# Designing a minibinder against Thermus Smc, one substitution at a time

How does a small protein cover a greasy surface that is ringed with charge? That is the problem posed by this site on the chromosome partition protein Smc from Thermus. Its helices display leucine, valine, alanine and aromatic side chains, with glutamates and arginines close by. Nonpolar groups gain from being hidden from water, while charged groups pay for burial unless they find a partner.

The target sequence is: MFHWDDDLERRMRAELARREMWEKPLREEIGRLQLEVWRLKQLVQHLQGDKEALRWKVREVLLERAFPEEELLWAKRVLEEAWLELSLMGSERASEVSQLIHHLERIWNARNPRRSISEPPPPEP

The starting design, a 66-residue minibinder, is: LRRRRRRLRRRFRRIFIIISDLLRDIAEEDEDEEDDEEEEEELAEVTFILARKIPALFNRAVAALA

In silico complex, binder last:
Amino acid sequence: MFHWDDDLERRMRAELARREMWEKPLREEIGRLQLEVWRLKQLVQHLQGDKEALRWKVREVLLERAFPEEELLWAKRVLEEAWLELSLMGSERASEVSQLIHHLERIWNARNPRRSISEPPPPEP
Amino acid sequence: LRRRRRRLRRRFRRIFIIISDLLRDIAEEDEDEEDDEEEEEELAEVTFILARKIPALFNRAVAALA
Repeated sequence: MFHWDDDLERRMRAELARREMWEKPLREEIGRLQLEVWRLKQLVQHLQGDKEALRWKVREVLLERAFPEEELLWAKRVLEEAWLELSLMGSERASEVSQLIHHLERIWNARNPRRSISEPPPPEP
Repeated sequence: LRRRRRRLRRRFRRIFIIISDLLRDIAEEDEDEEDDEEEEEELAEVTFILARKIPALFNRAVAALA
């Protein structure tokens, strides 16, 4: 009676140790893969943000080249009129128009620092 | 006077085309590419508004030439 109980306990303990020996590396690998998946997801989010920012930079360059200063002002007025009407209608498109207005303002403000750069007194002629 | 007005009209037409193209590009970025026809119909709303507003703004610009 005591002999078979001790033998059974030894066999169970050995089996549990074998399972732990095989399962521990798998759990560790699952943990490493889960961390790698998380890192890749963070990288994807970062790259998608960079892509969006680059697309807006391209749009800003195109806007700046397409519109001289005089046309830029008229383009902004056109967008403001459309934005007002879309906003009164409750259209979701007002947000897109607002983005363009914002970027035209950035282009306009960028041209103003060229004038502000001349504020530091130049060397004497 | 007629030459300056014609030149101004071409300028406003160009403004309309460029803005319409940029708005289309932005809208395409925000959604799946599978529903282009439905997206084009939604963008017609903005294009129609722009087409109505540009003549009034053109008349203001012509008045400023005087």

Two binder helices meet the target. Helix 1 runs from around the target's Trp74, past Phe67 and Leu63, to Arg55. Helix 2 reaches from the target's Arg93, past Leu86 and Glu81, back to Trp74.

Every structure and outcome here comes from computer modelling of the interface, and none from measurement. Each mutant makes one substitution in the running best and is compared with it.

## E42Q

Glu42, in binder helix 2, forms a salt bridge with the target's Arg93. What happens when it becomes glutamine, similar in shape but uncharged?

The mutant comes out ahead in the prediction, and E42Q is carried forward. Gln42 hydrogen-bonds to Arg93 and rests against it, which may make up for the lost charge pair. More distant shifts could also contribute: binder Leu8 and Arg11 now touch the target's Trp74, although Ala61 leaves it.

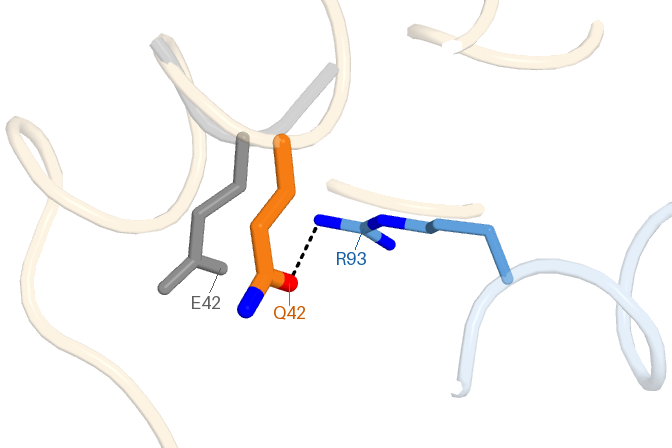
E42Q beside the target's Arg93, with the old side chain in gray, the new one in orange and target residues in blue. Each close-up shows one of several predicted models, with close polar atoms joined by dashes; the text counts only contacts that most of the models share.

## I49R

Ile49 of binder helix 2 lies against the target's Ala82, Glu85 and Leu86. How does an arginine fare here?

It falls far behind in the prediction, and the model finds no reliable placement for the binder. Arginine could in principle pair with Glu85, but covering Ala82 and Leu86 probably calls for a compact nonpolar side chain.

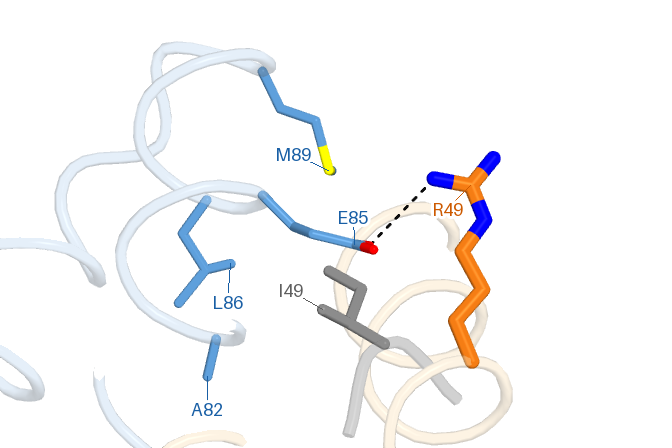
I49R with the target's Ala82, Glu85, Leu86 and Met89.

## F12S

In binder helix 1, Phe12 sits against the target's Trp74. What does a small, polar serine do in its place?

The prediction puts this mutant far behind, with no dependable bound structure. The likely cost is the loss of a broad nonpolar face to set against the tryptophan ring.

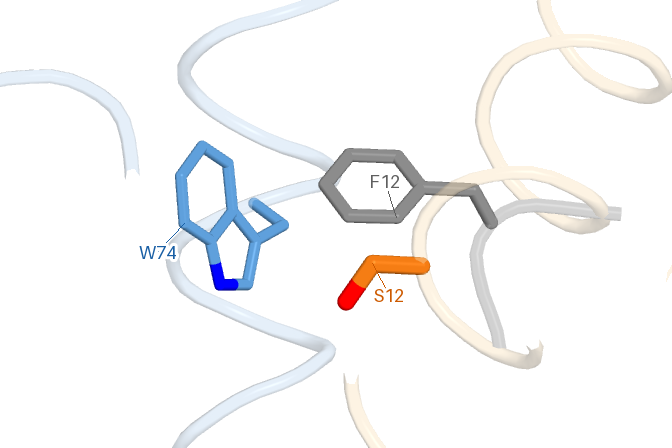
F12S next to the target's Trp74.

## L8M

One turn earlier in the binder, Leu8 also touches the target's Trp74. Does it matter if the leucine becomes methionine?

It does: the mutant comes out far behind in the prediction, and its position on the target is uncertain. Methionine is also nonpolar, and its extra flexibility may carry a cost, but the contacts do not explain so large a drop.

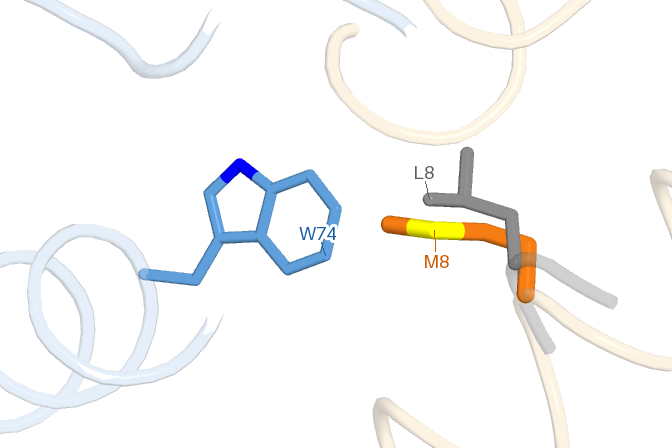
L8M laid onto the earlier design's pose, near the target's Trp74.

## E45F

Glu45, in binder helix 2, leans on the target's Met89. How does phenylalanine compare as a neighbor for that methionine?

This mutant trails by a wide margin, and no convincing complex is predicted. The ring may be too bulky for the spot, or the binder may need a polar group there.

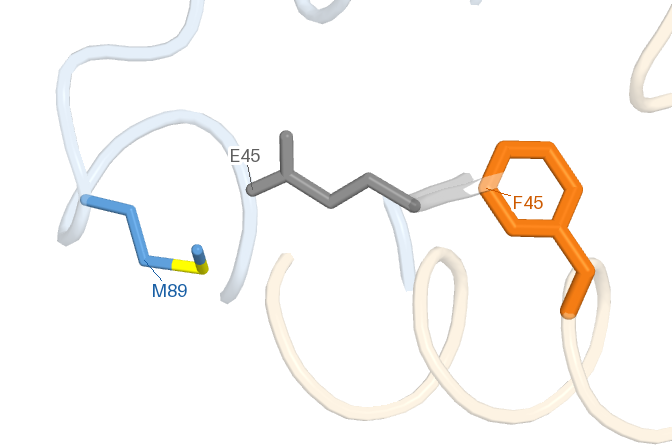
E45F superimposed on the earlier design's pose, with the target's Met89.

## F12N

Binder Phe12 rests on the target's Trp74 in the running best. What about asparagine, which is polar but larger than serine?

It too lands far behind in the prediction, without a settled binding mode. Together, the serine and asparagine results suggest that this position needs a large nonpolar side chain.

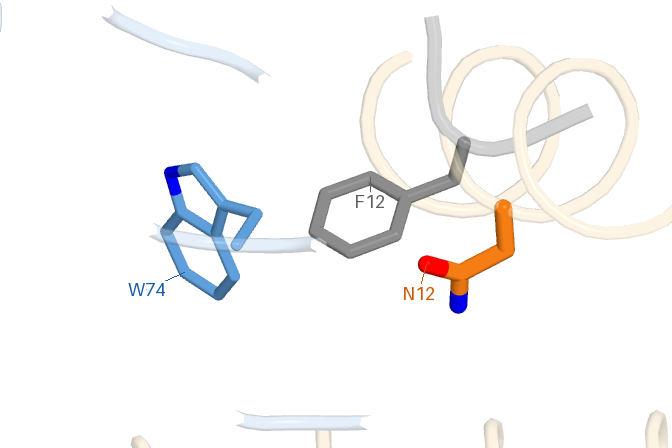
F12N beside the target's Trp74.

## R7H

Arg7, early in binder helix 1, makes a salt bridge with Glu124 near the end of the target chain. What follows from swapping it for histidine?

The mutant comes out about level, so the running best is unchanged. His7 has no lasting contact with the target, and binder Leu22 loses touch with the target's Leu100. A salt bridge to a possibly mobile chain end may simply be worth little.

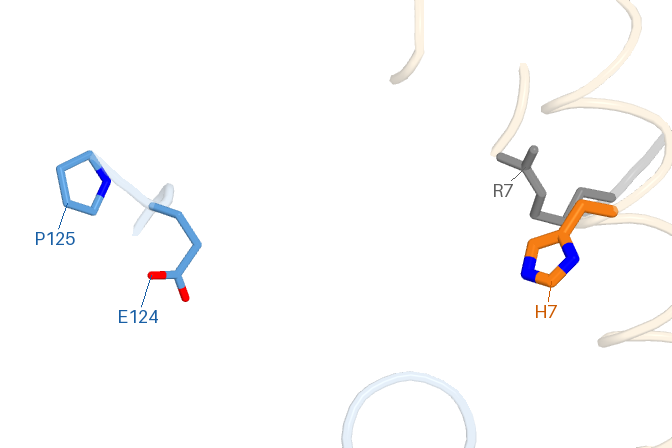
R7H with the target's Glu124 and Pro125.

## R52Y

Arg52 of binder helix 2 pairs with the target's Glu85. Can tyrosine take over the position?

The substitution leaves the design far behind in the prediction, and the model cannot place it with confidence. Tyrosine can donate a hydrogen bond but has no positive charge, which this acidic stretch of the target probably favors.

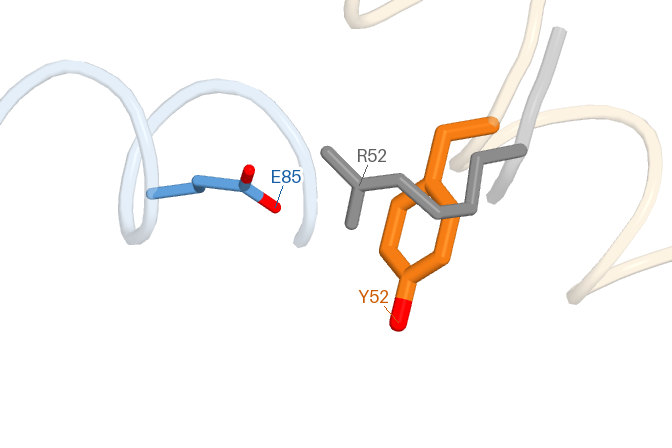
R52Y laid onto the earlier design's pose, beside the target's Glu85.

## R7L

The binder's Arg7 still pairs with the target's Glu124. What if it becomes a nonpolar leucine?

The prediction is roughly a tie, and arginine stays. Leu7 finds no steady partner, and binder Asp25 loses a salt bridge to the target's Arg55. With two such different replacements tolerated, position 7 seems peripheral.

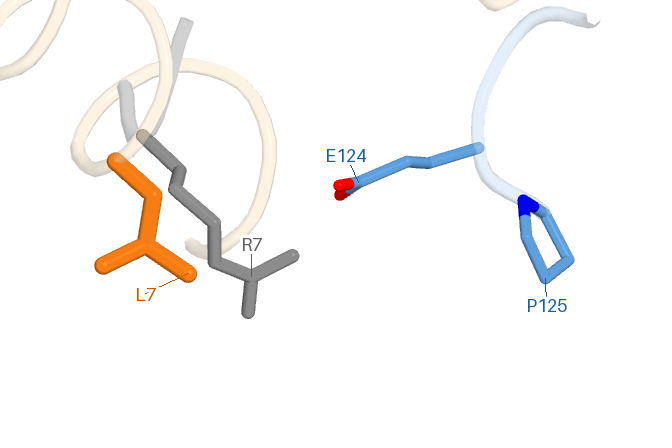
R7L near the target's Glu124 and Pro125.

## I26Y

Ile26, late in binder helix 1, nestles among the target's Trp56, Arg59, Glu96 and Leu100. How does the site respond to tyrosine?

The mutant comes out behind in the prediction. Tyr26 keeps Arg59 and Glu96 and adds a hydrogen bond to the target's Gln99, but gives up Trp56 and Leu100. Binder Ile19, Leu22 and Asp25 lose contacts too. The longer side chain may nudge the helix, sacrificing more packing than the hydrogen bond repays.

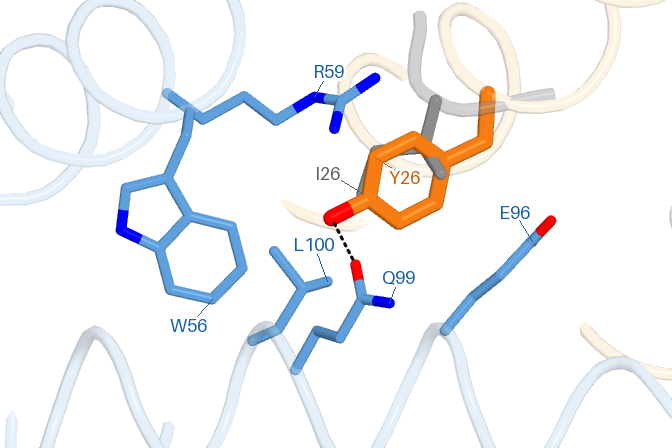
I26Y among the target's Trp56, Arg59, Glu96, Gln99 and Leu100.

## I54N

Ile54, on binder helix 2, touches the target's Val78. What is the effect of asparagine here?

In the prediction it drops far behind, with no trustworthy bound arrangement. A valine side chain offers an amide no hydrogen bonds, and asparagine is a poor helix former, so either could be responsible.

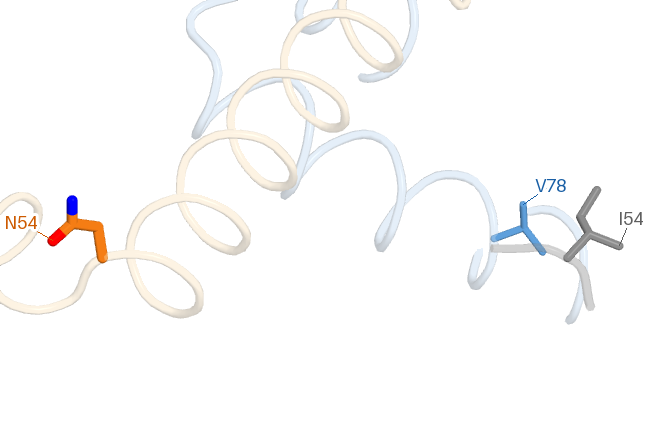
I54N overlaid on the earlier design's pose, with the target's Val78.

## R60Y

Toward the end of binder helix 2, Arg60 forms a salt bridge with the target's Glu81. Where does a tyrosine leave the design?

It ends up far behind the running best, and the modelled complex is too uncertain to read. As at position 52, the likely cause is removing a positive charge opposite a glutamate.

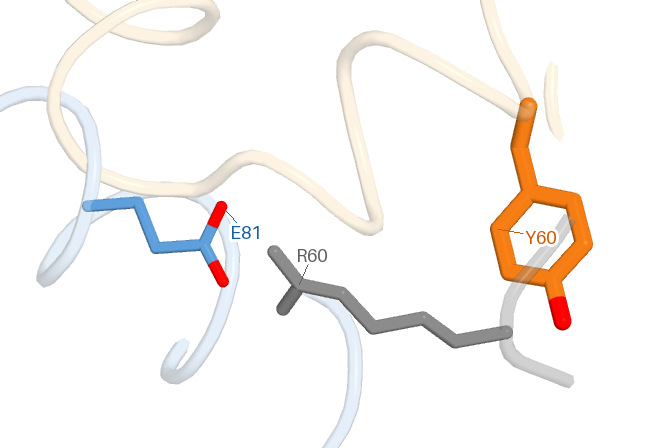
R60Y laid onto the earlier design's pose, near the target's Glu81.

## I19G

Ile19, midway along binder helix 1, covers the target's Ala75 and Leu79. What happens with glycine, which has no side chain?

The mutant comes out far behind in the prediction and takes up no clear position on the target. Glycine probably leaves a gap over these nonpolar residues and loosens the helix as well.

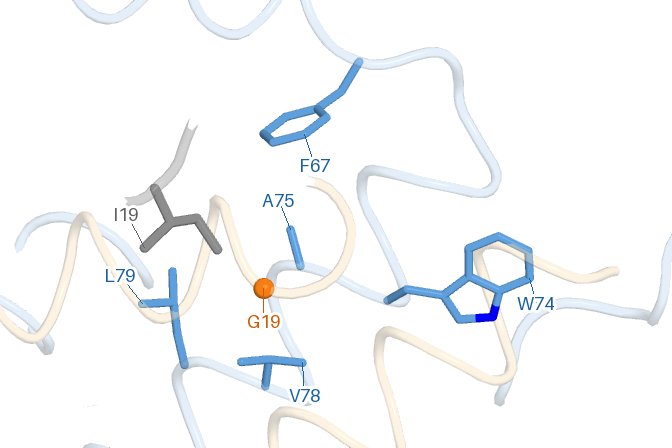
I19G superimposed on the earlier design's pose, with the target's Phe67, Trp74, Ala75, Val78 and Leu79.

## L22F

Leu22 of binder helix 1 contacts the target's Arg59, Leu63 and Leu100. How does the larger phenylalanine do?

It moves ahead in the prediction, so the running best now carries E42Q and L22F. Phe22 keeps the leucine's partners and also reaches the target's Leu62, while binder Leu23 gains contact with the target's Val97. The ring appears to fill spare room in a leucine-rich patch.

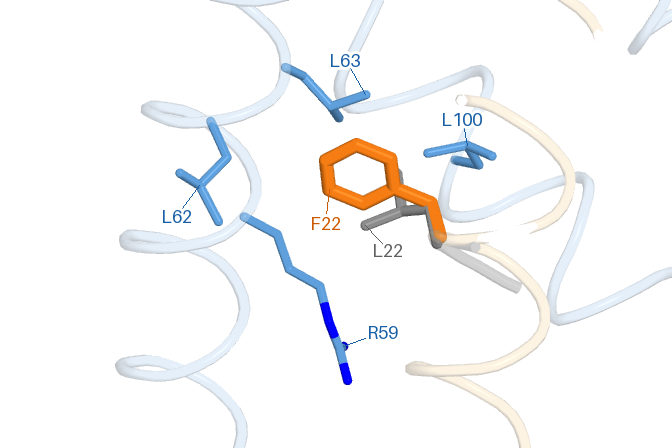
L22F among the target's Arg59, Leu62, Leu63 and Leu100.

## F12S

In the updated running best, binder Phe12 still lies on the target's Trp74. Does serine behave differently in this setting?

No, the mutant again comes out far behind in the prediction, though this time its contacts can be read. Ser12 makes no steady contact, binder Arg11 loses its salt bridge to the target's Glu71, and binder Ile15 leaves the target's Phe67 and Glu71. New contacts elsewhere do not compensate. The phenylalanine probably helps seat this whole part of the helix.

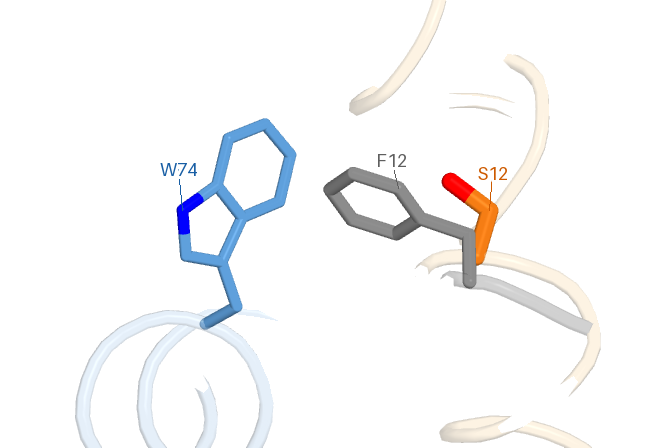
F12S with the target's Trp74.

## L57E

Leu57, in binder helix 2, lies against the target's Trp74 and Arg77. What does a negatively charged glutamate do there?

This mutant comes out ahead in the prediction, and L57E is kept. Glu57 retains both contacts, adds the target's Val78 and forms a salt bridge with Arg77, while binder Ala61 returns to Trp74. Glutamate's carbon stem seems to preserve the packing, and pairing with Arg77 apparently outweighs the like charge of the target's nearby Glu81.

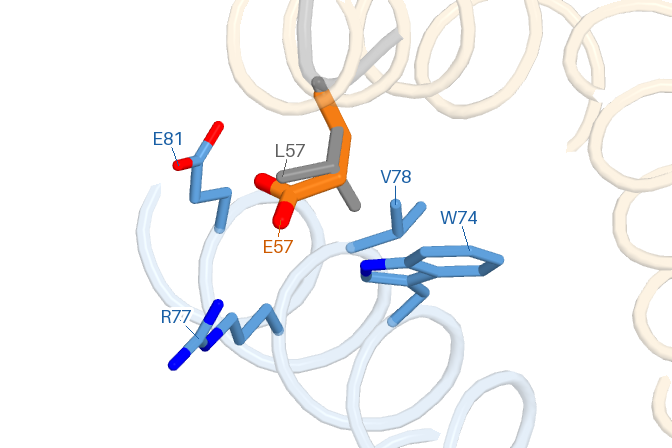
L57E with the target's Trp74, Arg77, Val78 and Glu81.

## The resulting design

The best design overall combines E42Q, L22F and L57E. It comes out far ahead of the start in the prediction, with a confidently modelled interface.

Its sequence is: LRRRRRRLRRRFRRIFIIISDFLRDIAEEDEDEEDDEEEEEQLAEVTFILARKIPAEFNRAVAALA

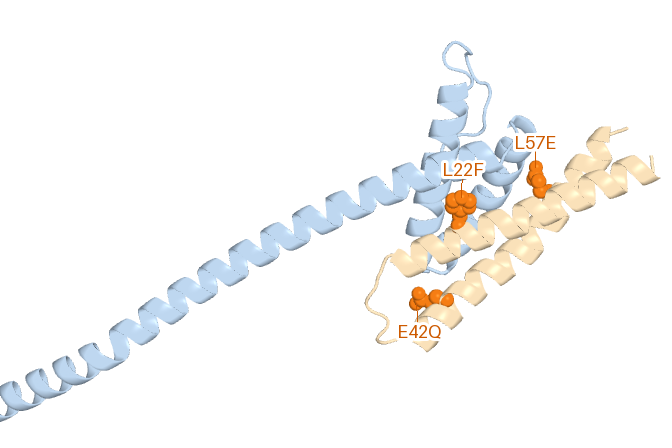
The whole final complex, with the target in pale blue, the binder in pale orange and the side chains changed from the start as orange spheres.

## What this target wants from a binder

The predictions favor a nonpolar core spread over both binder helices. On helix 1, that means Leu8 and Phe12 against the target's Trp74, Ile19 over Ala75 and Leu79, a phenylalanine at 22 in the leucine patch, and a compact Ile26 beside Trp56. Binder Ile15 and Ile18 also line the modelled core, though neither is tested. On helix 2, Ile49 and Ile54 cover the target's surface from Val78 to Leu86.

Around that core, the predictions favor polar side chains matched to their neighbors: binder Arg52 and Arg60 opposite the target's Glu85 and Glu81, binder Glu57 opposite Arg77, and a neutral Gln42 against Arg93. Binder position 7 tolerates both replacements tried.

They disfavor polar residues or glycine in the core, a tyrosine at binder position 26, and aromatic rings in place of the charged residues at 45, 52 and 60. Even a conservative swap such as L8M can be costly. The substitutions that improve predicted binding all keep the old residue's partners and add a new interaction.